# A nanobody against a HicB-like antitoxin

A lone histidine, set on a helix beside a strand and a short loop, was the most distinctive residue of this site on the target, a bacterial HicB-like antitoxin of toxin-antitoxin system domain-containing protein.

Target sequence: MKRQYLVRIDKDVDSDWGASVPDLPGCVATGKTIDVALRRIESAIELHLRGLREDGIRVPPPRQRAVRPHRTPKQVRFYATVEVAA

Starting nanobody (VHH): QVQLQESGGGLVQPGSSLRLSCAASGFTFRLYAMHWVRQAPGKGPEWVSIIFLDPSIKNYATSVKGRFSISRDNPSKTLYLQMNSLRPEDSAVYYCAREDRYYGFGGGSLSAIGYRGQGTQVTVSS

Here is the predicted structure of the unmutated complex.
């Protein structure tokens, strides 16, 4: 079964690219490029979901896309969808 | 109720080692990325290290890379920081912190770091 999770991508002037998952608190990854951060967050989601199932915790369902990208000269935030095997 | 309690600090001489511990409760520890943060007197907080859900994936501030090692023991819900080759500039209160889905790592924003405990004092003095 495959699930599509919303992923938030962030960067400020002094950071690597950060990826986080609003539906999965604590599930984060980083990368020097967007592509690396996205690949790493996909793996982090899979690990997170496996951990929930092993503990018998209900897997939070994916929620709808967040609505507002944010971009200033010093900060970028946008959203992507990542599909993982649930 | 999220609780984090740091321990293992002390007064040591330069070149010494210390191992800090952080006991976690009130949340599913192994499903959160975890941080160490430190704050010297009269200064703002400084990010030190992160460990991810995959415990083999870690990152460090440049000022401590090669000297400090972060680890976690998920069954005991404990986060560790092994500090080797301590220097006077490492003197600070050290806090463990839970990642709360905030942006920014490294030199950016420390406000991404959620709840932290009372901290443990590390003093490196000759």
């Amino acid at each position: 079964m495959k699930r599509q999770y919303l992923v938030r991508i962030d960067k400020d002037v002094d950071s690597d690219w950060g990826a986080s998952v609003p539906d999965l608190p604590g599930c984060v990854a980083t990368g020097k490029t967007i592509d690396v951060a996205l690949r790493r967050i996909e793996s982090a989601i899979e690990l997170h979901l496996r951990g929930l199932r092993e503990d018998g915790i209900r897997v939070p369902p994916p929620r709808q896309r967040a609505v507002r990208p944010h971009r200033t000269p010093k900060q970028v935030r946008f959203y992507a969808t990542v599909e993982v095997a649930a | 109720q999220v609780q984090l309690q740091e321990s293992g600090g002390g007064l040591v001489q330069p070149g010494s080692s210390l191992r800090l511990s952080c006991a976690a409760s009130g949340f599913t520890f192994r499903l959160y990325a975890m941080h160490w943060v430190r704050q010297a007197p009269g200064k703002g907080p400084e990010w030190v290290s992160i460990i991810f859900l995959d415990p083999s994936i870690k990152n460090y501030a440049t000022s401590v890379k090669g000297r400090f090692s972060i680890s976690r023991d998920n069954p005991s819900k404990t986060l560790y920081l092994q500090m080797n080759s301590l220097r006077p500039e490492d003197s600070a209160v050290y806090y463990c912190a839970r990642e709360d889905r905030y942006y920014g790592f490294g030199g950016g924003s420390l406000s991404a770091i959620g709840y932290r405990g009372q901290g443990t004092q590390v003093t490196v003095s000759s």

All structures and binding effects here were computed, and would need confirming by experiment. Residues are numbered sequentially along each chain, not by an antibody scheme. Every substitution was made in the nanobody, and each mutant was compared with the parent sequence, meaning the best design up to that point. The starting nanobody could not be placed on the target with confidence.

## 1. F52Y

F52Y, in CDR2, was predicted to be damaging. It added a hydroxyl to an aromatic ring, making the tip more polar. Neither the mutant nor the parent sequence had a reliable bound structure, so no contact could explain the decline. Phenylalanine stayed.

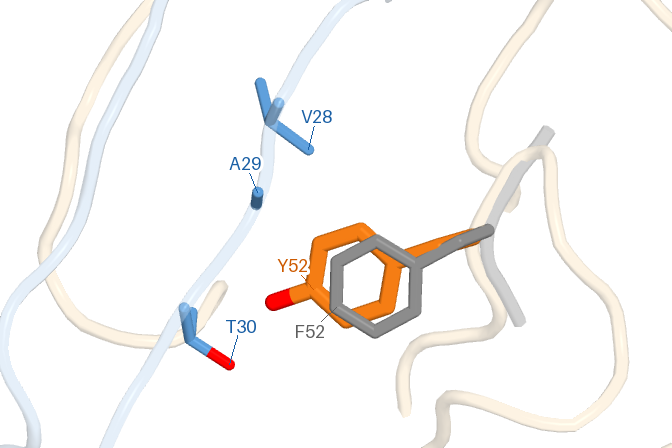
F52Y with target V28, A29 and T30, showing the old side chain in gray, the new one in orange and target residues in blue. Throughout, dashed lines are the polar contacts of just the one model drawn; the text counts only contacts that most of the models share.

## 2. R30V

The CDR1 mutant R30V scored below the parent sequence. A long, positively charged side chain became short and hydrophobic, but with the binding mode still uncertain, the loss could not be traced to any contact. Arginine was retained.

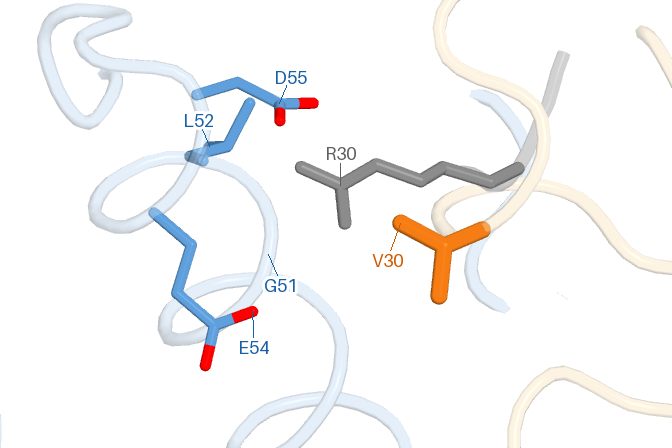
R30V with target G51, L52, E54 and D55.

## 3. L31T

L31T, also in CDR1, was expected to enhance affinity greatly, and this mutant became the parent sequence. A well-defined complex now emerged, in which nanobody T31 lay against H48, G51 and L52 of the target helix and hydrogen-bonded through its backbone to H48, the site's histidine.

Target G51 has no side chain, which lets a loop approach the helix closely. Compact threonine probably fitted that close approach better than leucine did. No hydrogen bond from its hydroxyl to the target was seen.

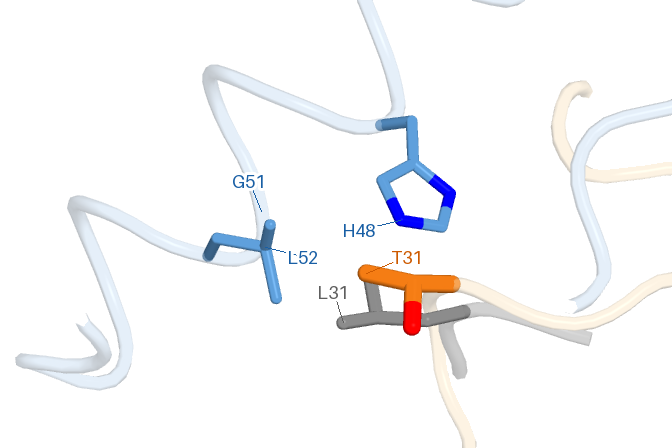
L31T beside target H48, G51 and L52.

## 4. Y32H

Y32H in CDR1 was predicted to be tolerated, with no clear gain. Tyrosine had rested on target loop residues P25 and G26. Histidine kept both contacts and added a hydrogen bond to the P25 backbone. The nanobody also shifted, bringing its Y103 against target P73 and its F105 against target T30. A smaller ring apparently served here, but the extra contacts brought no net benefit, and tyrosine stayed.

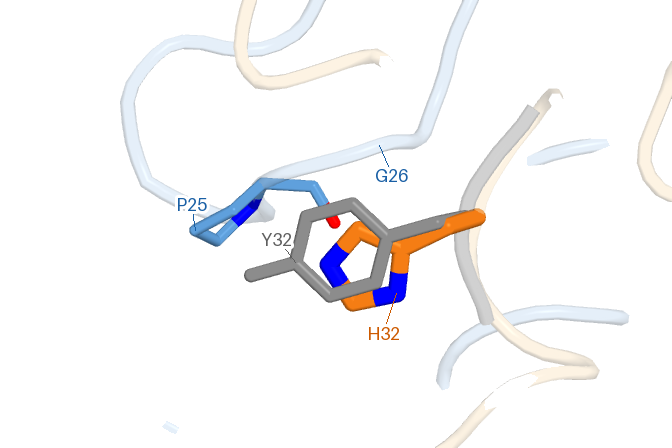
Y32H beside target P25 and G26.

## 5. T31Y

T31Y was predicted to destabilize the complex severely. Threonine had fitted against target H48, G51 and L52, whereas the tyrosine mutant had no dependable binding mode. The ring was probably too bulky for a position where the CDR1 backbone ran so near the helix. The parent sequence was unchanged.

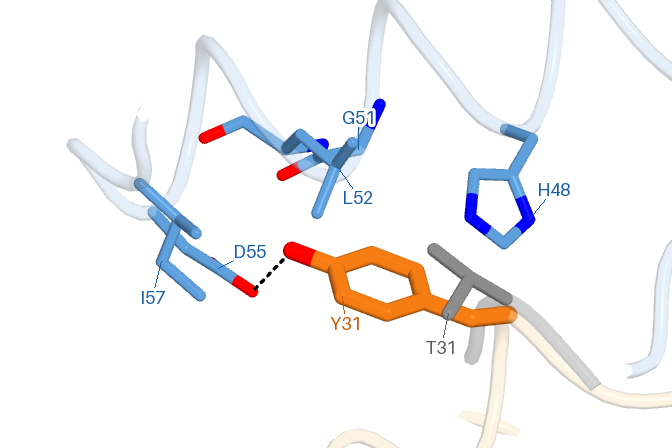
T31Y with target H48, G51, L52, D55 and I57.

## 6. T31Y and E99G

Combining T31Y with the CDR3 substitution E99G gave a mutant that scored far below the parent sequence and was dropped. Nanobody T31 had contacted the target helix and E99 had leaned on target V28, but the mutant could not be placed reliably. Since T31Y alone had done much the same, the effect of E99G remained unknown, except that it offered no rescue.

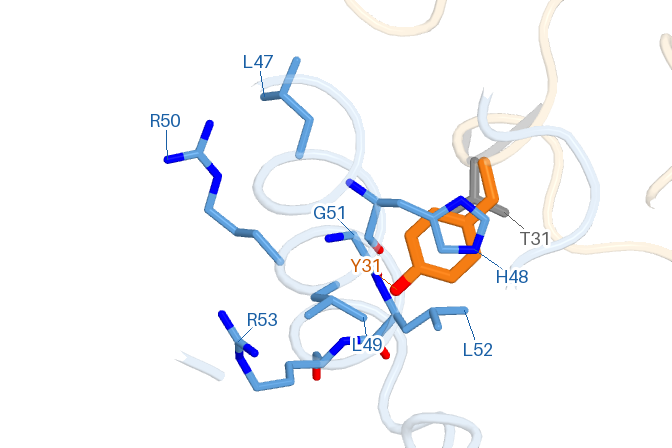
T31Y, with the mutant laid onto the earlier design's pose, alongside target L47, H48, L49, R50, G51, L52 and R53.

## 7. A33E

A33E in CDR1 was expected to reduce affinity sharply. Alanine had shared a main-chain hydrogen bond with target G26, and with glutamate no convincing complex remained. Such a bond holds two backbones close together, which probably left little room for a longer side chain or for water around its charge. Alanine was kept.

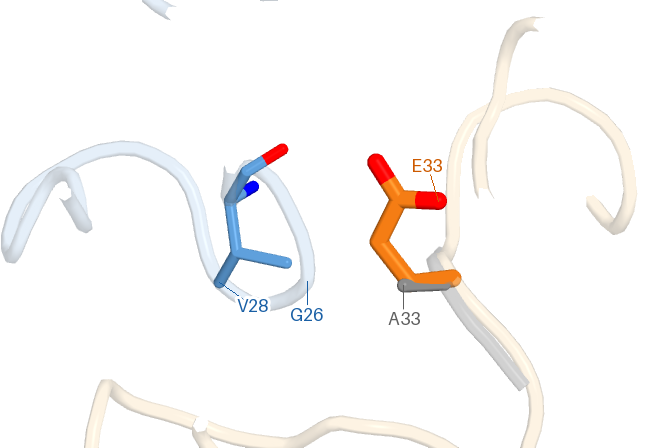
A33E near target G26 and V28.

## 8. R101L

The CDR3 mutant R101L scored about level with the parent sequence and was not adopted. Arginine had lain against target P25, while leucine only grazed target R8, S20 and P22. Losing both the charge and the P25 contact made little difference, suggesting that this position contributed little to the interface.

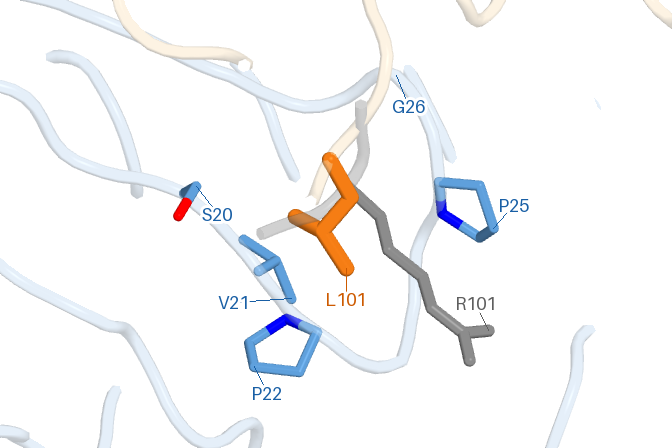
R101L with target S20, V21, P22, P25 and G26.

## 9. F52M and L53W

Together, the CDR2 substitutions F52M and L53W were predicted to be highly damaging. Nanobody F52 had covered target strand residues V28, A29 and T30, and nanobody L53 had met target helix residues L47 and H48. The mutant lacked a well-defined binding mode and was discarded. Flexible methionine may have replaced the flat ring poorly, or tryptophan may have crowded the helix, but neither was tested alone.

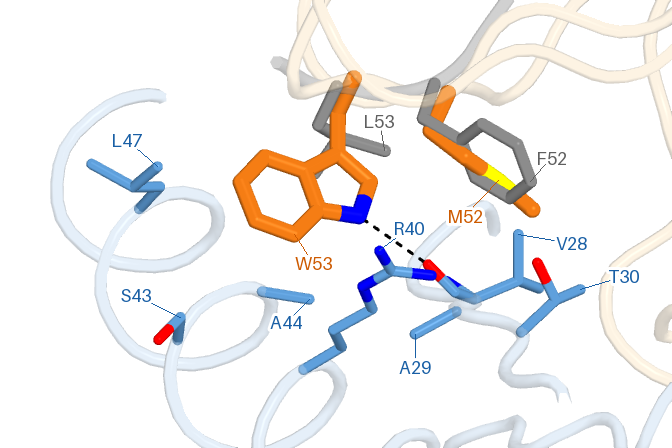
F52M and L53W with target V28, A29, T30, R40, S43, A44 and L47.

## 10. R30K and R101K

R30K in CDR1 and R101K in CDR3 were jointly predicted to be advantageous, and both entered the parent sequence. Like arginine before it, nanobody K30 touched target G51 and formed salt bridges with target E54 and D55, keeping a positive charge against this acidic part of the helix. Nanobody K101 gave up the contact with target P25 and found no lasting partner.

Elsewhere, nanobody L53 gained contact with target C27, and nanobody Y103 with target P73. A small adjustment in fit may have helped, but the gain could not be assigned to either lysine.

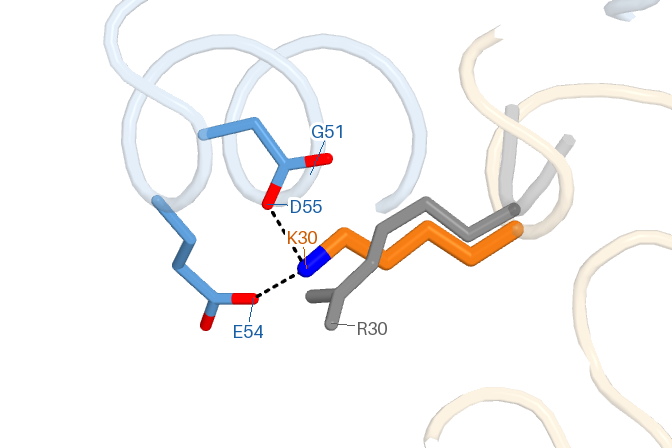
R30K beside target G51, E54 and D55.

## 11. T31Q

With T31Q, affinity was expected to fall steeply. Threonine's seat on target H48, G51 and L52 gave way to an uncertain placement of the whole nanobody. Glutamine is polar too, but longer and more flexible, so polarity alone seemed insufficient at this position. Threonine remained.

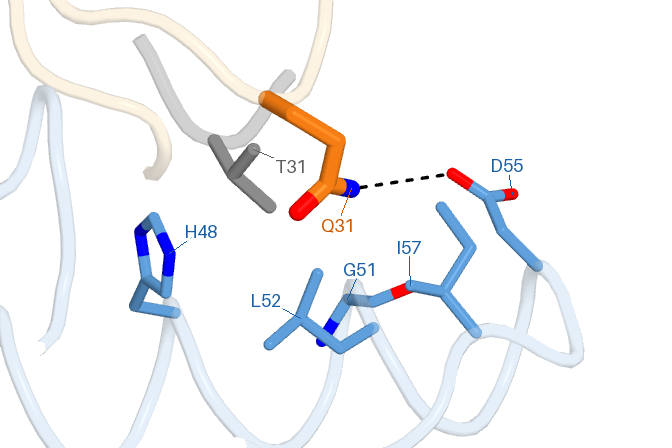
T31Q with target H48, G51, L52, D55 and I57.

## 12. T28N

The CDR1 substitution T28N was predicted to destabilize the complex greatly and was not kept. Threonine had rested against target I57, just beyond the helix, and the mutant had no reliable bound structure. Asparagine's larger, planar amide may have fitted this edge of the site poorly, though there were no trustworthy new contacts to confirm it.

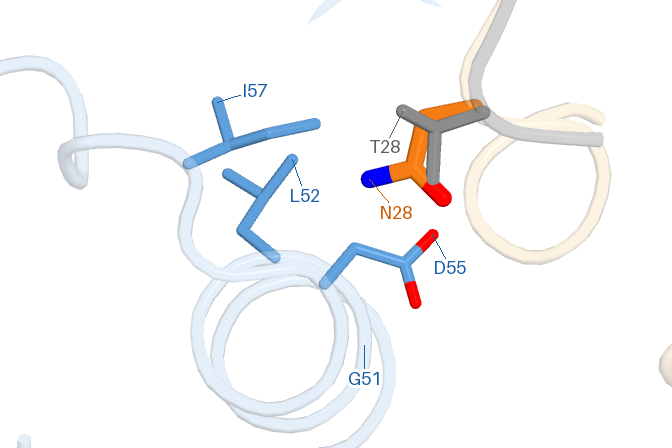
T28N, with the mutant laid onto the earlier design's pose, alongside target G51, L52, D55 and I57.

## 13. F105L

F105L in CDR3 was predicted to be tolerated, leaving the parent sequence in place. Phenylalanine had only brushed target D10, S15, G18 and T30, whereas leucine settled against that same T30. Trading scattered, glancing contacts for a more focused one appeared to be an even exchange, so an aromatic ring seemed unnecessary here.

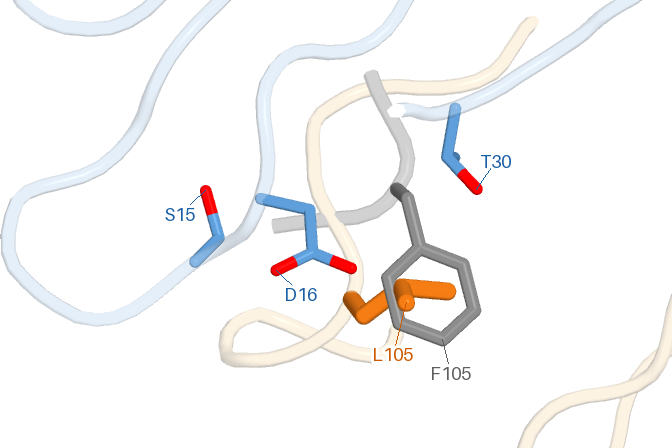
F105L near target S15, D16 and T30.

## 14. T31L

T31L, which restored the starting residue, scored below the parent sequence and was set aside. Leucine kept the backbone hydrogen bond to target H48 and the contacts with H48, G51 and L52, but nanobody L53 lost touch with target C27. In this background, which carried both new lysines, leucine was compatible with a defined complex. Its extra bulk may nonetheless have disturbed the fit of neighboring CDR2.

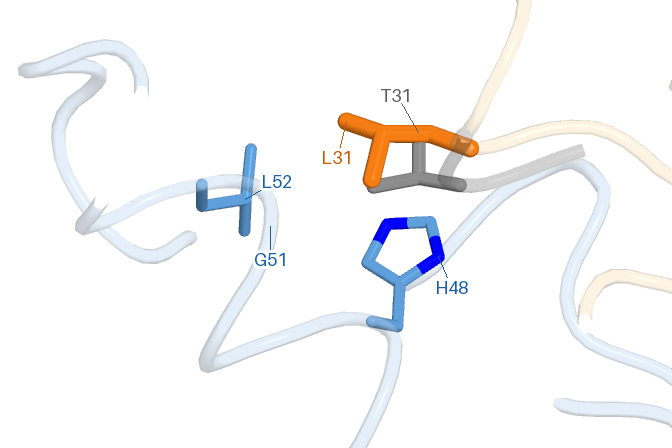
T31L beside target H48, G51 and L52.

## 15. G107K

G107K in CDR3 was expected to leave affinity essentially unchanged. Glycine had made no consistent contact with the target, and lysine only skimmed target D14. Opposite charges that meet loosely in water often yield little, which may explain the neutral result. Glycine stayed.

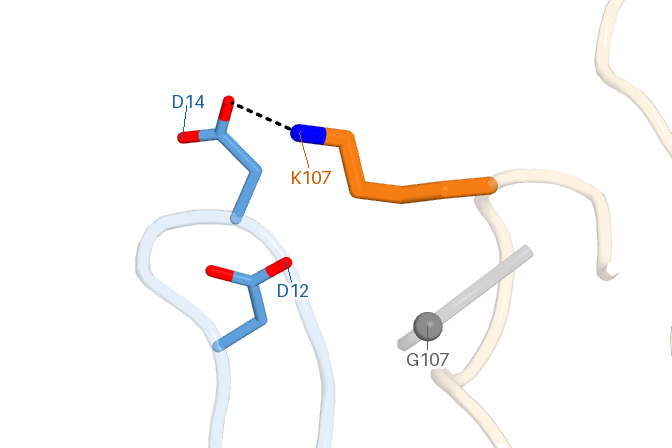
G107K, with the old nanobody laid onto the new pose, alongside target D12 and D14.

## 16. T31I and Y32R

The CDR1 pair T31I and Y32R was predicted to be very damaging and was not carried forward. Isoleucine preserved threonine's helix contacts and the backbone hydrogen bond to target H48. Arginine still met target P25 but lost G26. In CDR3, F105 gained contacts with target K11 and D12, while nanobody Y103 left target P73.

Losing the ring over the target loop and adding bulk at nanobody position 31 were both plausible causes, and this mutant did not separate them.

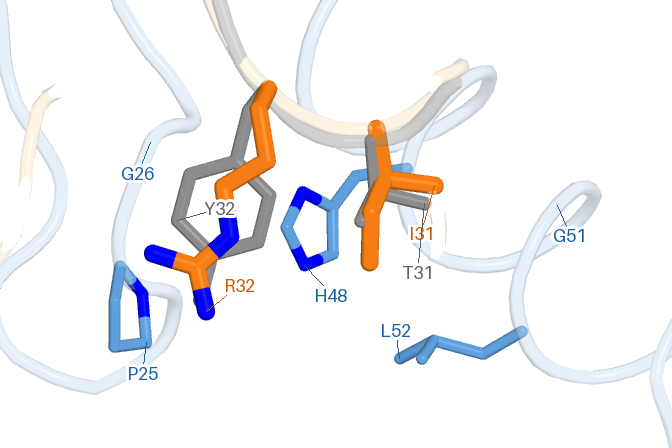
T31I and Y32R with target P25, G26, H48, G51 and L52.

## 17. T28S

T28S in CDR1 was predicted to stabilize the complex and was adopted. Serine exchanged threonine's contact with target I57 for a hydrogen bond to target D55. Nanobody Y102 also came against target R8, while nanobody L53 lost target C27. Removing the methyl group probably freed the hydroxyl to face the carboxylate. Given the asparagine result, the position seemed to suit a small hydroxyl side chain more than hydrogen-bond donors in general.

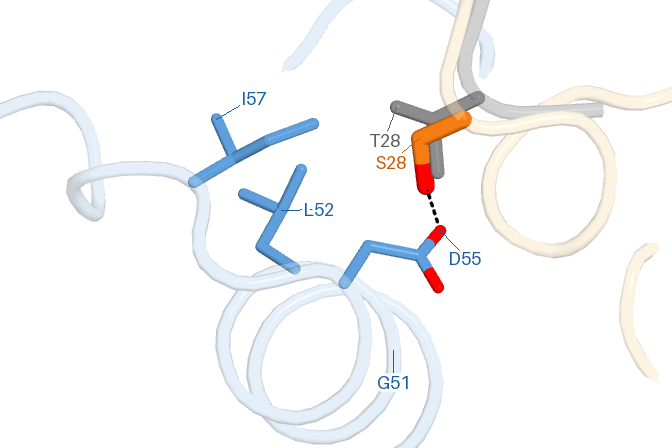
T28S with target G51, L52, D55 and I57.

## What this target wanted from a binder

The best design carried T28S, R30K, L31T and R101K, and scored far above the starting nanobody, with a confidently predicted interface.

Final sequence: QVQLQESGGGLVQPGSSLRLSCAASGFSFKTYAMHWVRQAPGKGPEWVSIIFLDPSIKNYATSVKGRFSISRDNPSKTLYLQMNSLRPEDSAVYYCAREDKYYGFGGGSLSAIGYRGQGTQVTVSS

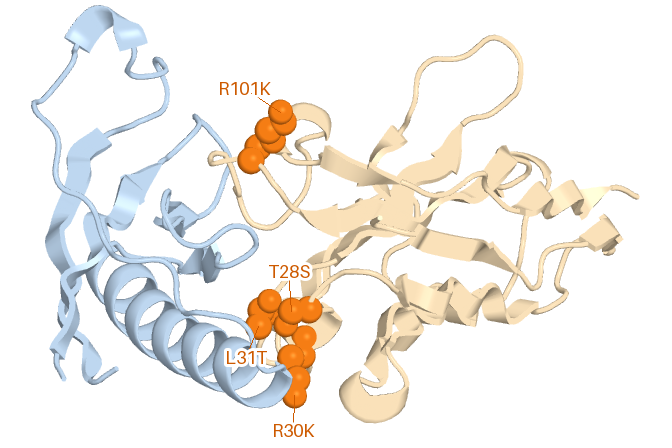
The whole final complex, with the target in pale blue, the nanobody in pale orange and side chains that differ from the start as orange spheres.

The predictions favored a CDR1 fitted closely to the target helix and loop. That meant serine at nanobody position 28 to hydrogen-bond with target D55, a positive side chain at 30 facing target E54 and D55, and compact threonine at 31 against target H48, G51 and L52. A ring at nanobody position 32, tyrosine or histidine, covered target P25 and G26, and small alanine at 33 suited the backbone bond to G26.

Hydrophobic F52 and L53 in CDR2 covered the target strand and helix, respectively. In CDR3, E99 met target V28 and Y102 met target R8, though neither was tested alone, while positions 101, 105 and 107 tolerated the substitutions tried.

The predictions disfavored leucine, glutamine or tyrosine at nanobody position 31, asparagine at 28 and glutamate at 33, along with the pairs F52M with L53W and T31I with Y32R. R30V and F52Y were also disfavored, though only tested in the starting sequence. Added contacts alone were a poor guide to predicted affinity.